# Fitting a nanobody to a recombinase domain-containing protein

A glutamate sat on a short helix in the middle of the binding site, with two lysines close by and a patch of hydrophobic side chains next door. It belonged to the target, a recombinase domain-containing protein from a Verrucomicrobiota bacterium.

Target sequence: MELEILQIMKQAAGTKFSYKEIGKLLDRDAYRENAHWARPILEKLAFERHIWKDEAFYVYPTEQQRSEHRRKEGKVKASGEK

Starting nanobody: QVQLVESGGGLVQAGGSLRLSCAASGFTSNILVMAWYRQAPGKEREWVAAILTVAGYTRYADSVKGRFTISRDNAKNTVYLQMNSLKPEDTAVYYCNVDEIIPDGDLYDYWGQGTQVTVSA

Predicted complex (target, then binder):
């Protein structure tokens, strides 16, 4: 289930999902019993930095977003803040 | 105003094909998941198929896998259900479903009025 969630989000890189929409898409019966079932999985993926979290939404970053993040990190390191 | 309009239902002999359409309008945000459900007389509404519009990821109920194909025309905000090798057991009212995601991440369900599919032996 965790790997399937990651693959779906990777296929839809840049799209923001709520954990409810993901949970309903993957298993409508589990969602009917517990609308929050996918939340712990998405929180784990975000904590491990496989996806990014923005308030109530989760996103697999695009290559452009990843490249911009790397450039910003490089600029901070190069400036050598004292 | 949000509207879902189904079409394409009808009467068909077993082994035949039908193509259902659902046109979505009045939504102010992108629609991420569109789905088909069906309800046969005396039974609960059951899920049939879903499509993730932005990536083309699809899922099907086991009872229709290999016979039904869900697809979408993103330019028209329209989803289709191609139903092949139809069986009398597929007889039902078919409903289009869309979830609108609100800012806190919760979902509001929207449903069409349904289109009747009748498969004769």

Residues are numbered sequentially along each chain, without an antibody numbering scheme. All structures were models, and each verdict on binding came from computation rather than measurement.

The glutamate was target E21. At the start, the nanobody's third binding loop, CDR3, lay against it and reached target K20 and K24. CDR1 covered target T15 and F17, CDR2 extended toward target E4, and the nanobody's framework residues Y37 and W47 met target R28. Each design was made from the best one so far, the incumbent, and compared with it.

## The surface around target E21 and F17

The first design made the substitution L107D in CDR3, where the leucine had rested against target K20 and E21. This was predicted to be strongly deleterious. The variant could not be placed reliably on the target. An aspartate might seem a natural partner for the lysine, but it probably gave up useful nonpolar surface while bringing a negative charge close to the glutamate.

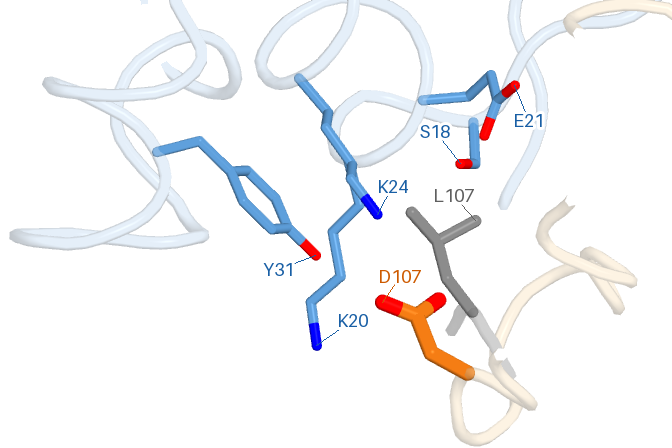
L107D laid onto the earlier design's pose, with the old side chain in gray, the new one in orange and target residues, including K20, E21 and K24, in blue. Throughout, dashed lines are the polar contacts of just the one model drawn; the text counts only contacts that most of the models share.

In CDR1, L32G removed a side chain that had covered target T15 and F17. The result was a large predicted loss, with no trustworthy model of the complex. Glycine presumably left that surface bare and may also have loosened the loop.

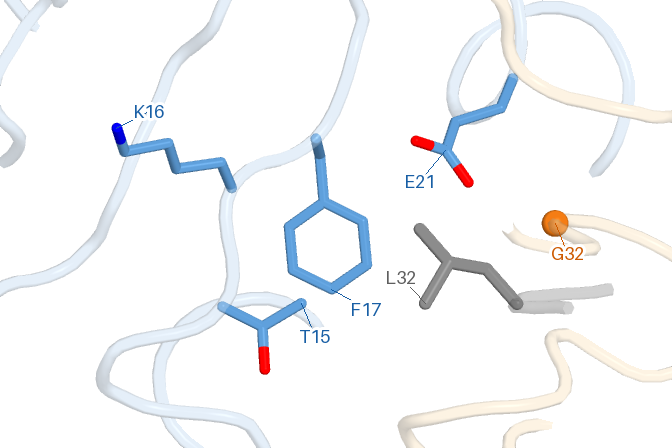
L32G beside target T15, K16, F17 and E21.

## CDR2 and the stretch from target Q11 to F17

G56S added a small polar side chain at a CDR2 position with no consistent target contact. It was predicted to be beneficial, and this design became the incumbent. The backbone of S56 formed a hydrogen bond to target Q11, and nanobody V54 gained contact with target A12. Because the bond came from the backbone, serine may have helped by favoring a suitable loop shape.

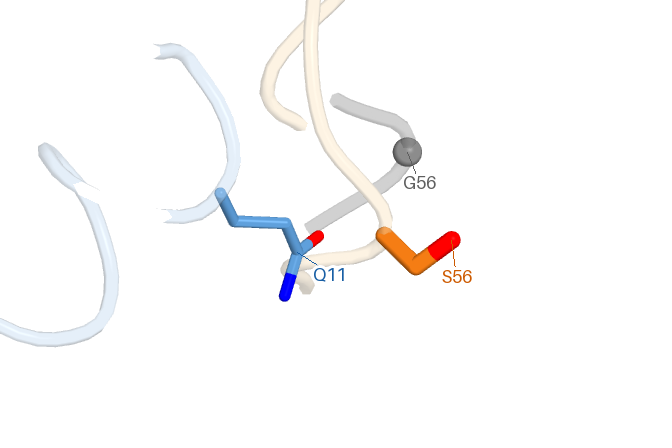
G56S beside target Q11.

L52R put an arginine where a CDR2 leucine had nestled against target F17 and L25. It was computed to be highly unfavorable. The arginine formed a salt bridge with target E21 and a hydrogen bond to the backbone of target K16, but nanobody L32 lost its contacts with target T15, F17 and E21. The new polar bonds apparently could not repay the disruption of a neighbor's packing.

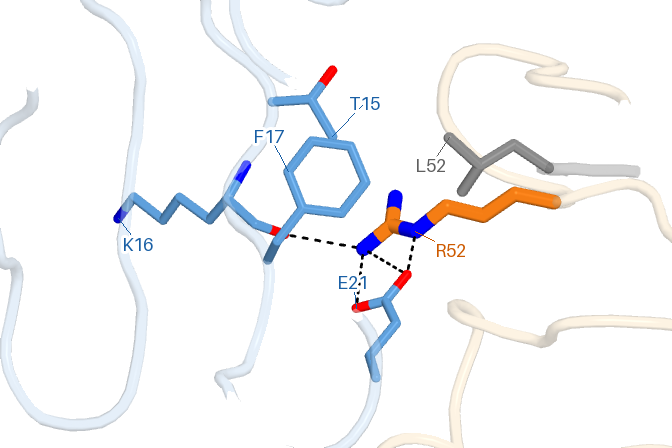
L52R near target T15, K16, F17 and E21, with the old binder laid onto the new pose.

The next design combined V54L, D106Q and D109I. The valine had touched target A12, while the CDR3 aspartates had formed salt bridges with target K20 and K24, respectively. Together the substitutions were expected to reduce affinity sharply, and the binding geometry became uncertain. Removing both negative charges was a plausible cause, though the larger leucine could also have contributed.

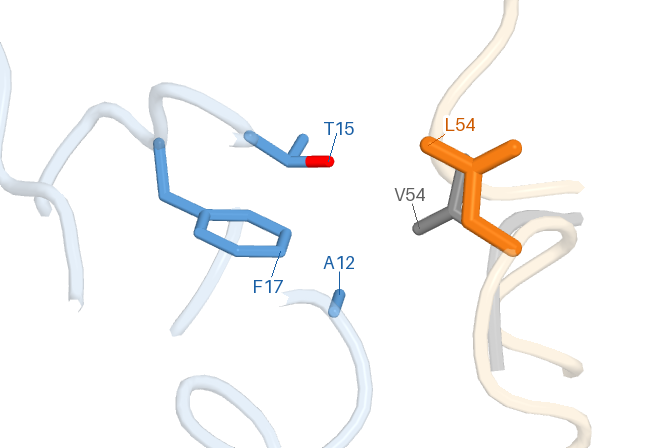
V54L beside target A12, T15 and F17.

## CDR3 and the charged helix

S29F, D99H and I101V came as a group. S29 in CDR1 had made no lasting contact, D99 had formed a salt bridge with target K24, and I101 had touched target E21 and F57. The combination gave a predicted gain, and all three substitutions were carried forward. H99 lay against target E21 and hydrogen-bonded to it, V101 kept the contact with target F57, and F29 still had no regular partner. Giving the glutamate a hydrogen bond was an appealing explanation, but this design alone could not assign the credit.

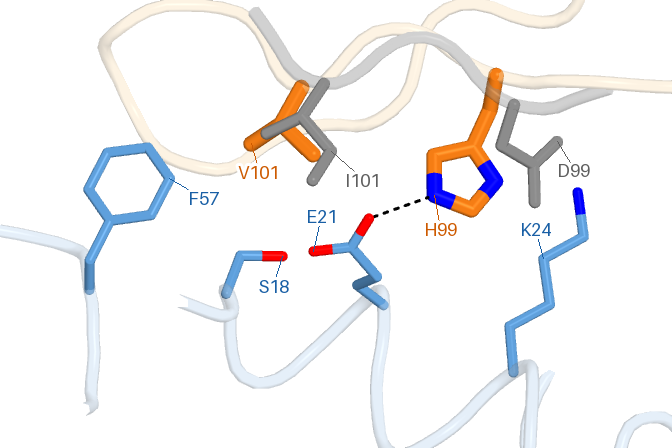
I101V and D99H among target S18, E21, K24 and F57.

D106E lengthened the acidic side chain that had paired with target K20. It was predicted to be neutral, so the incumbent kept its aspartate. The glutamate preserved the salt bridge and added contact along the lysine, while nanobody V101 reached target E21. Charge seemed to matter more here than exact length.

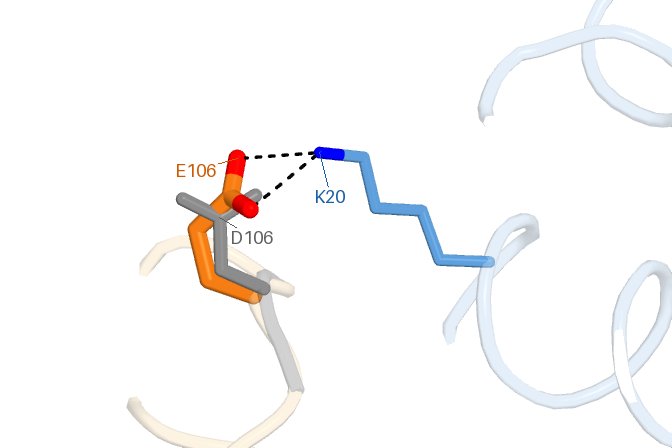
D106E beside target K20.

Another design joined L32I, H99D and G105Y. The leucine had touched target T15, F17 and E21, the histidine had bonded to target E21, and the glycine's backbone had bonded to target S18. A large loss was predicted, and no dependable arrangement of the two proteins emerged. A differently branched side chain, a lost hydrogen bond or a bulky ring in place of glycine could each have done harm.

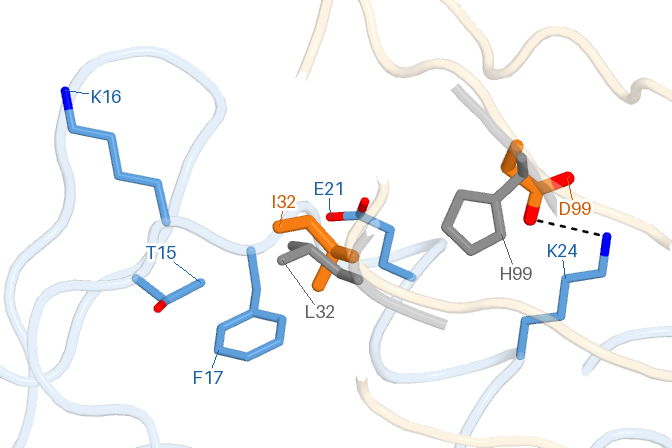
L32I and H99D with target T15, K16, F17, E21 and K24.

H99D then appeared alongside D106T and L107F. In the incumbent, H99 had engaged target E21, D106 had paired with target K20, and L107 had spanned target K20, E21 and K24. This set was computed to be very unfavorable. D99 bridged to target K24 and F107 kept the leucine's partners, but T106 had no sustained contact, and nanobody G105 lost its bond to target S18. The loop's hold around the serine and the nearby lysine had probably weakened, although no single substitution could be blamed.

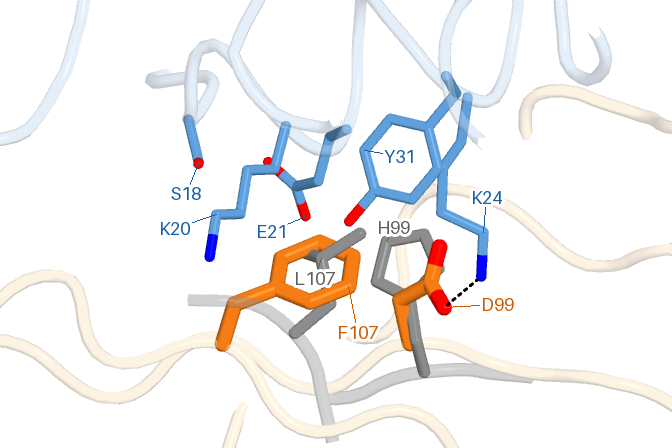
L107F and H99D with target S18, K20, E21, K24 and Y31.

D106Y, on its own, replaced the salt-bridge partner of target K20 with an aromatic ring. It was expected to reduce affinity greatly. The model of the complex was too uncertain to show new contacts, but the contrast with glutamate suggested that this position needed a negative charge, had little room for a ring, or both.

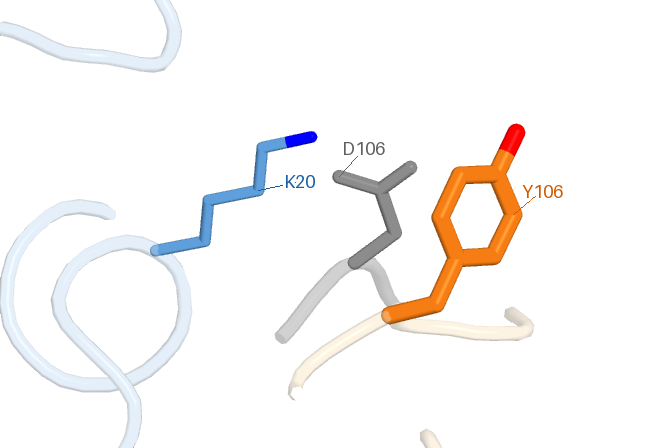
D106Y beside target K20.

## The hydrophobic patch around target L25

L32R, L52V and R59Q changed CDR1 and CDR2 together. L32 had lain across target T15, F17 and E21, L52 had touched target F17 and L25, and R59 had bonded to the backbone of target L26. The design was predicted to be deleterious. Q59 preserved that bond, and R32 gained a salt bridge with target E21 and a bond to the backbone of target K16. However, neither R32 nor V52 covered target F17, and nanobody V33 lost target L25. As with L52R, trading hydrophobic packing for polar bonds appeared to be a poor exchange.

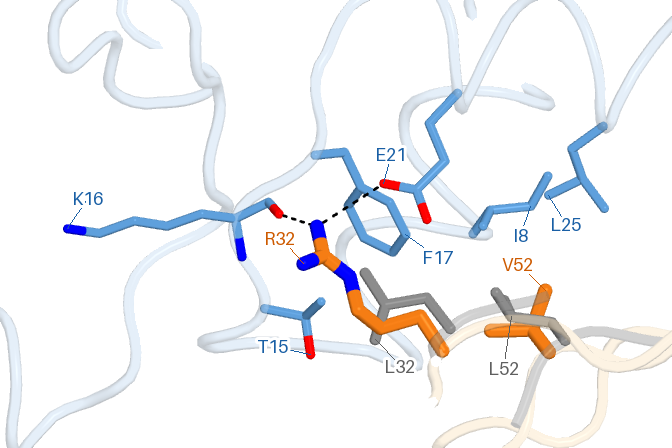
L32R and L52V with target I8, T15, K16, F17, E21 and L25.

Y57H put a smaller ring in CDR2, where the tyrosine had hydrogen-bonded to target E4 and leaned against target E4, I8 and L25. The predicted loss was large, and the nanobody's position on the target was left unresolved. Histidine, being shorter and more polar, probably could not both cover the hydrophobic side chains and reach the glutamate.

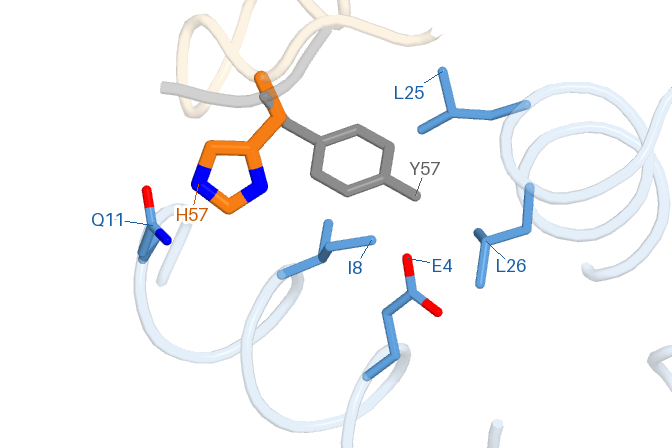
Y57H laid onto the earlier design's pose, near target E4, I8, Q11, L25 and L26.

## The rim and center of the interface

I102G removed a CDR3 side chain that had only grazed target F57. The substitution was computed to be favorable and joined the incumbent. The glycine remained just as peripheral, so the contacts did not explain the result. Extra backbone freedom or less exposed hydrophobic surface might have helped.

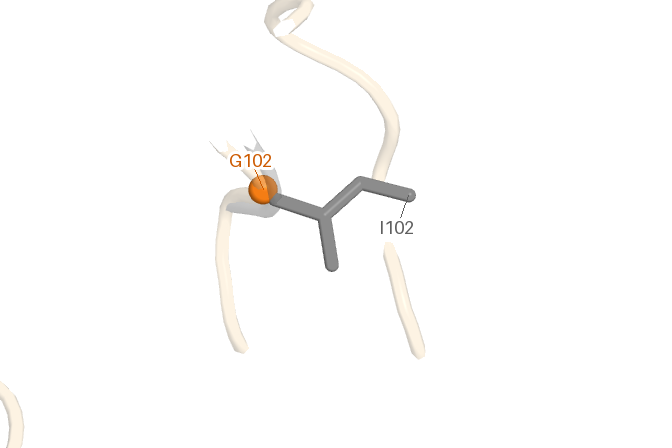
I102G, with no target residue close enough to be drawn.

L32P placed a proline where the CDR1 leucine had contacted target T15, F17 and E21. It was expected to reduce affinity. Of those partners, proline retained only F17. Elsewhere, nanobody V33 lost target L25, S56 lost its bond to target Q11, and Y57 lost its packing against target E4. Like glycine, proline probably lacked the reach to fill the leucine's place.

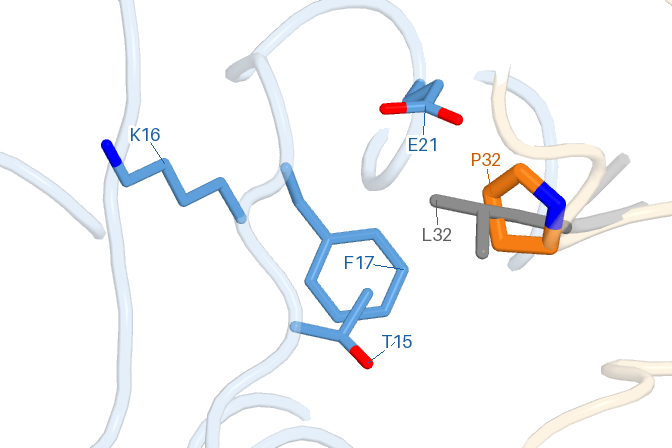
L32P beside target T15, K16, F17 and E21.

H99D was next made alone, restoring the starting aspartate in place of the histidine that had bonded to target E21. This brought a predicted loss. D99 regained its salt bridge with target K24, but nanobody D109 lost its own. The aspartates may have competed for the lysine in this design, although both had reached it at the start. The isolated reversal supported histidine as a contributor to the earlier predicted gain, plausibly through its hydrogen bond.

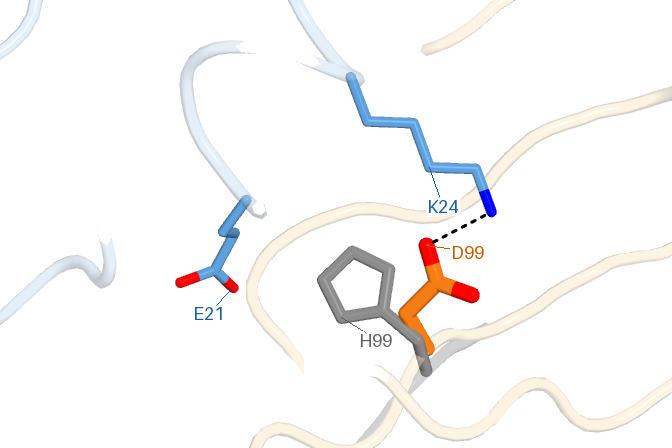
H99D beside target E21 and K24.

A55S, R59I and G102F were combined in one design. The alanine had touched target Q11, the arginine had bonded to the backbone of target L26, and the glycine had lightly brushed target F57. The set was predicted to be severely deleterious and yielded no reliable complex. Isoleucine's side chain could not donate a hydrogen bond, and phenylalanine returned bulk to a position where trimming had helped, but their effects could not be separated from each other or from the serine's.

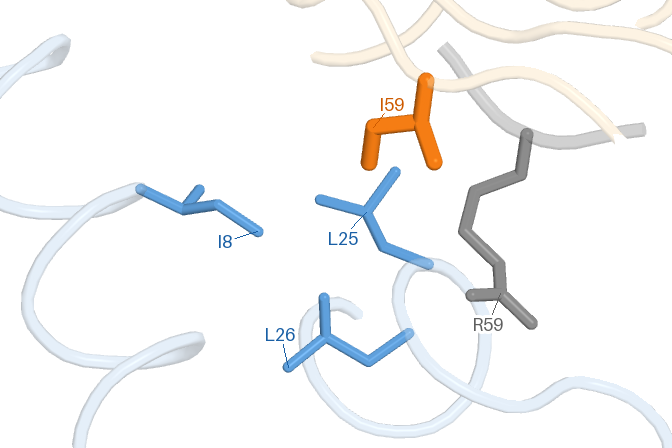
R59I beside target I8, L25 and L26.

D109Y replaced the CDR3 aspartate that had paired with target K24. It was computed to be strongly unfavorable. The tyrosine found no stable partner, nanobody L107 lost contact with target K24, and nanobody L32 lost target E21. The salt bridge had probably helped to hold the surrounding packing in place.

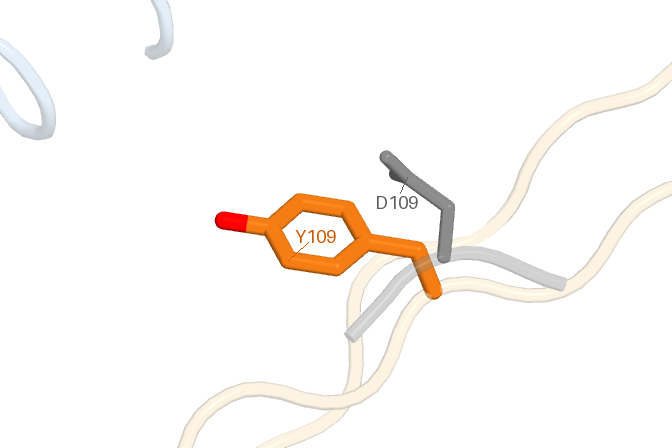
D109Y with the old binder laid onto the new pose and no target residue close enough to be drawn.

## The interface as a whole

The best design was the incumbent established by I102G, which also carried S29F, G56S, D99H and I101V. It represented a large predicted gain over the starting nanobody, and its interface was modelled with confidence.

Final nanobody: QVQLVESGGGLVQAGGSLRLSCAASGFTFNILVMAWYRQAPGKEREWVAAILTVASYTRYADSVKGRFTISRDNAKNTVYLQMNSLKPEDTAVYYCNVHEVGPDGDLYDYWGQGTQVTVSA

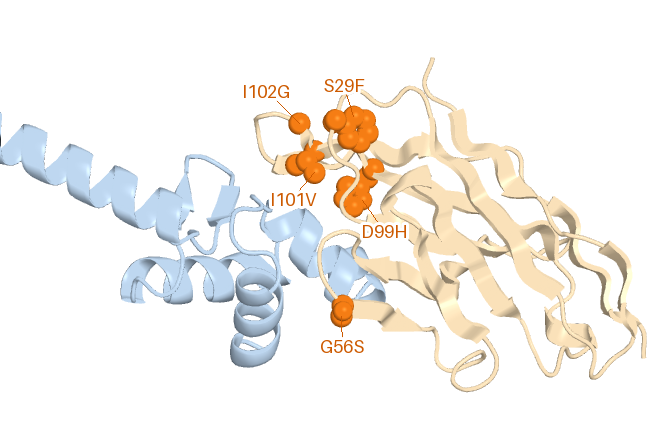
The whole final complex, with the target in pale blue, the nanobody in pale orange and the side chains that differ from the start as orange spheres.

The predictions favored a binder that kept the target's hydrophobic patch covered. That meant leucines at nanobody positions 32 and 52 over target F17, and a tyrosine at position 57 reaching across target I8 and L25 to E4. Nanobody Y37 and W47 still met target R28, but were never varied.

Along the charged helix, the predictions favored an acidic residue at nanobody position 106 for target K20, aspartate at 109 for target K24, histidine over aspartate at 99 for target E21, and leucine at 107 lying across all three. At the edges of the nanobody's footprint, they preferred serine at 56 and glycine at 102.

The changes to avoid, by these predictions, were shrinking nanobody L32 or Y57, putting charges in place of the interface leucines, and replacing the lysines' acidic partners with aromatic rings. A new salt bridge to target E21 was not favored when it came at the expense of packing around target F17.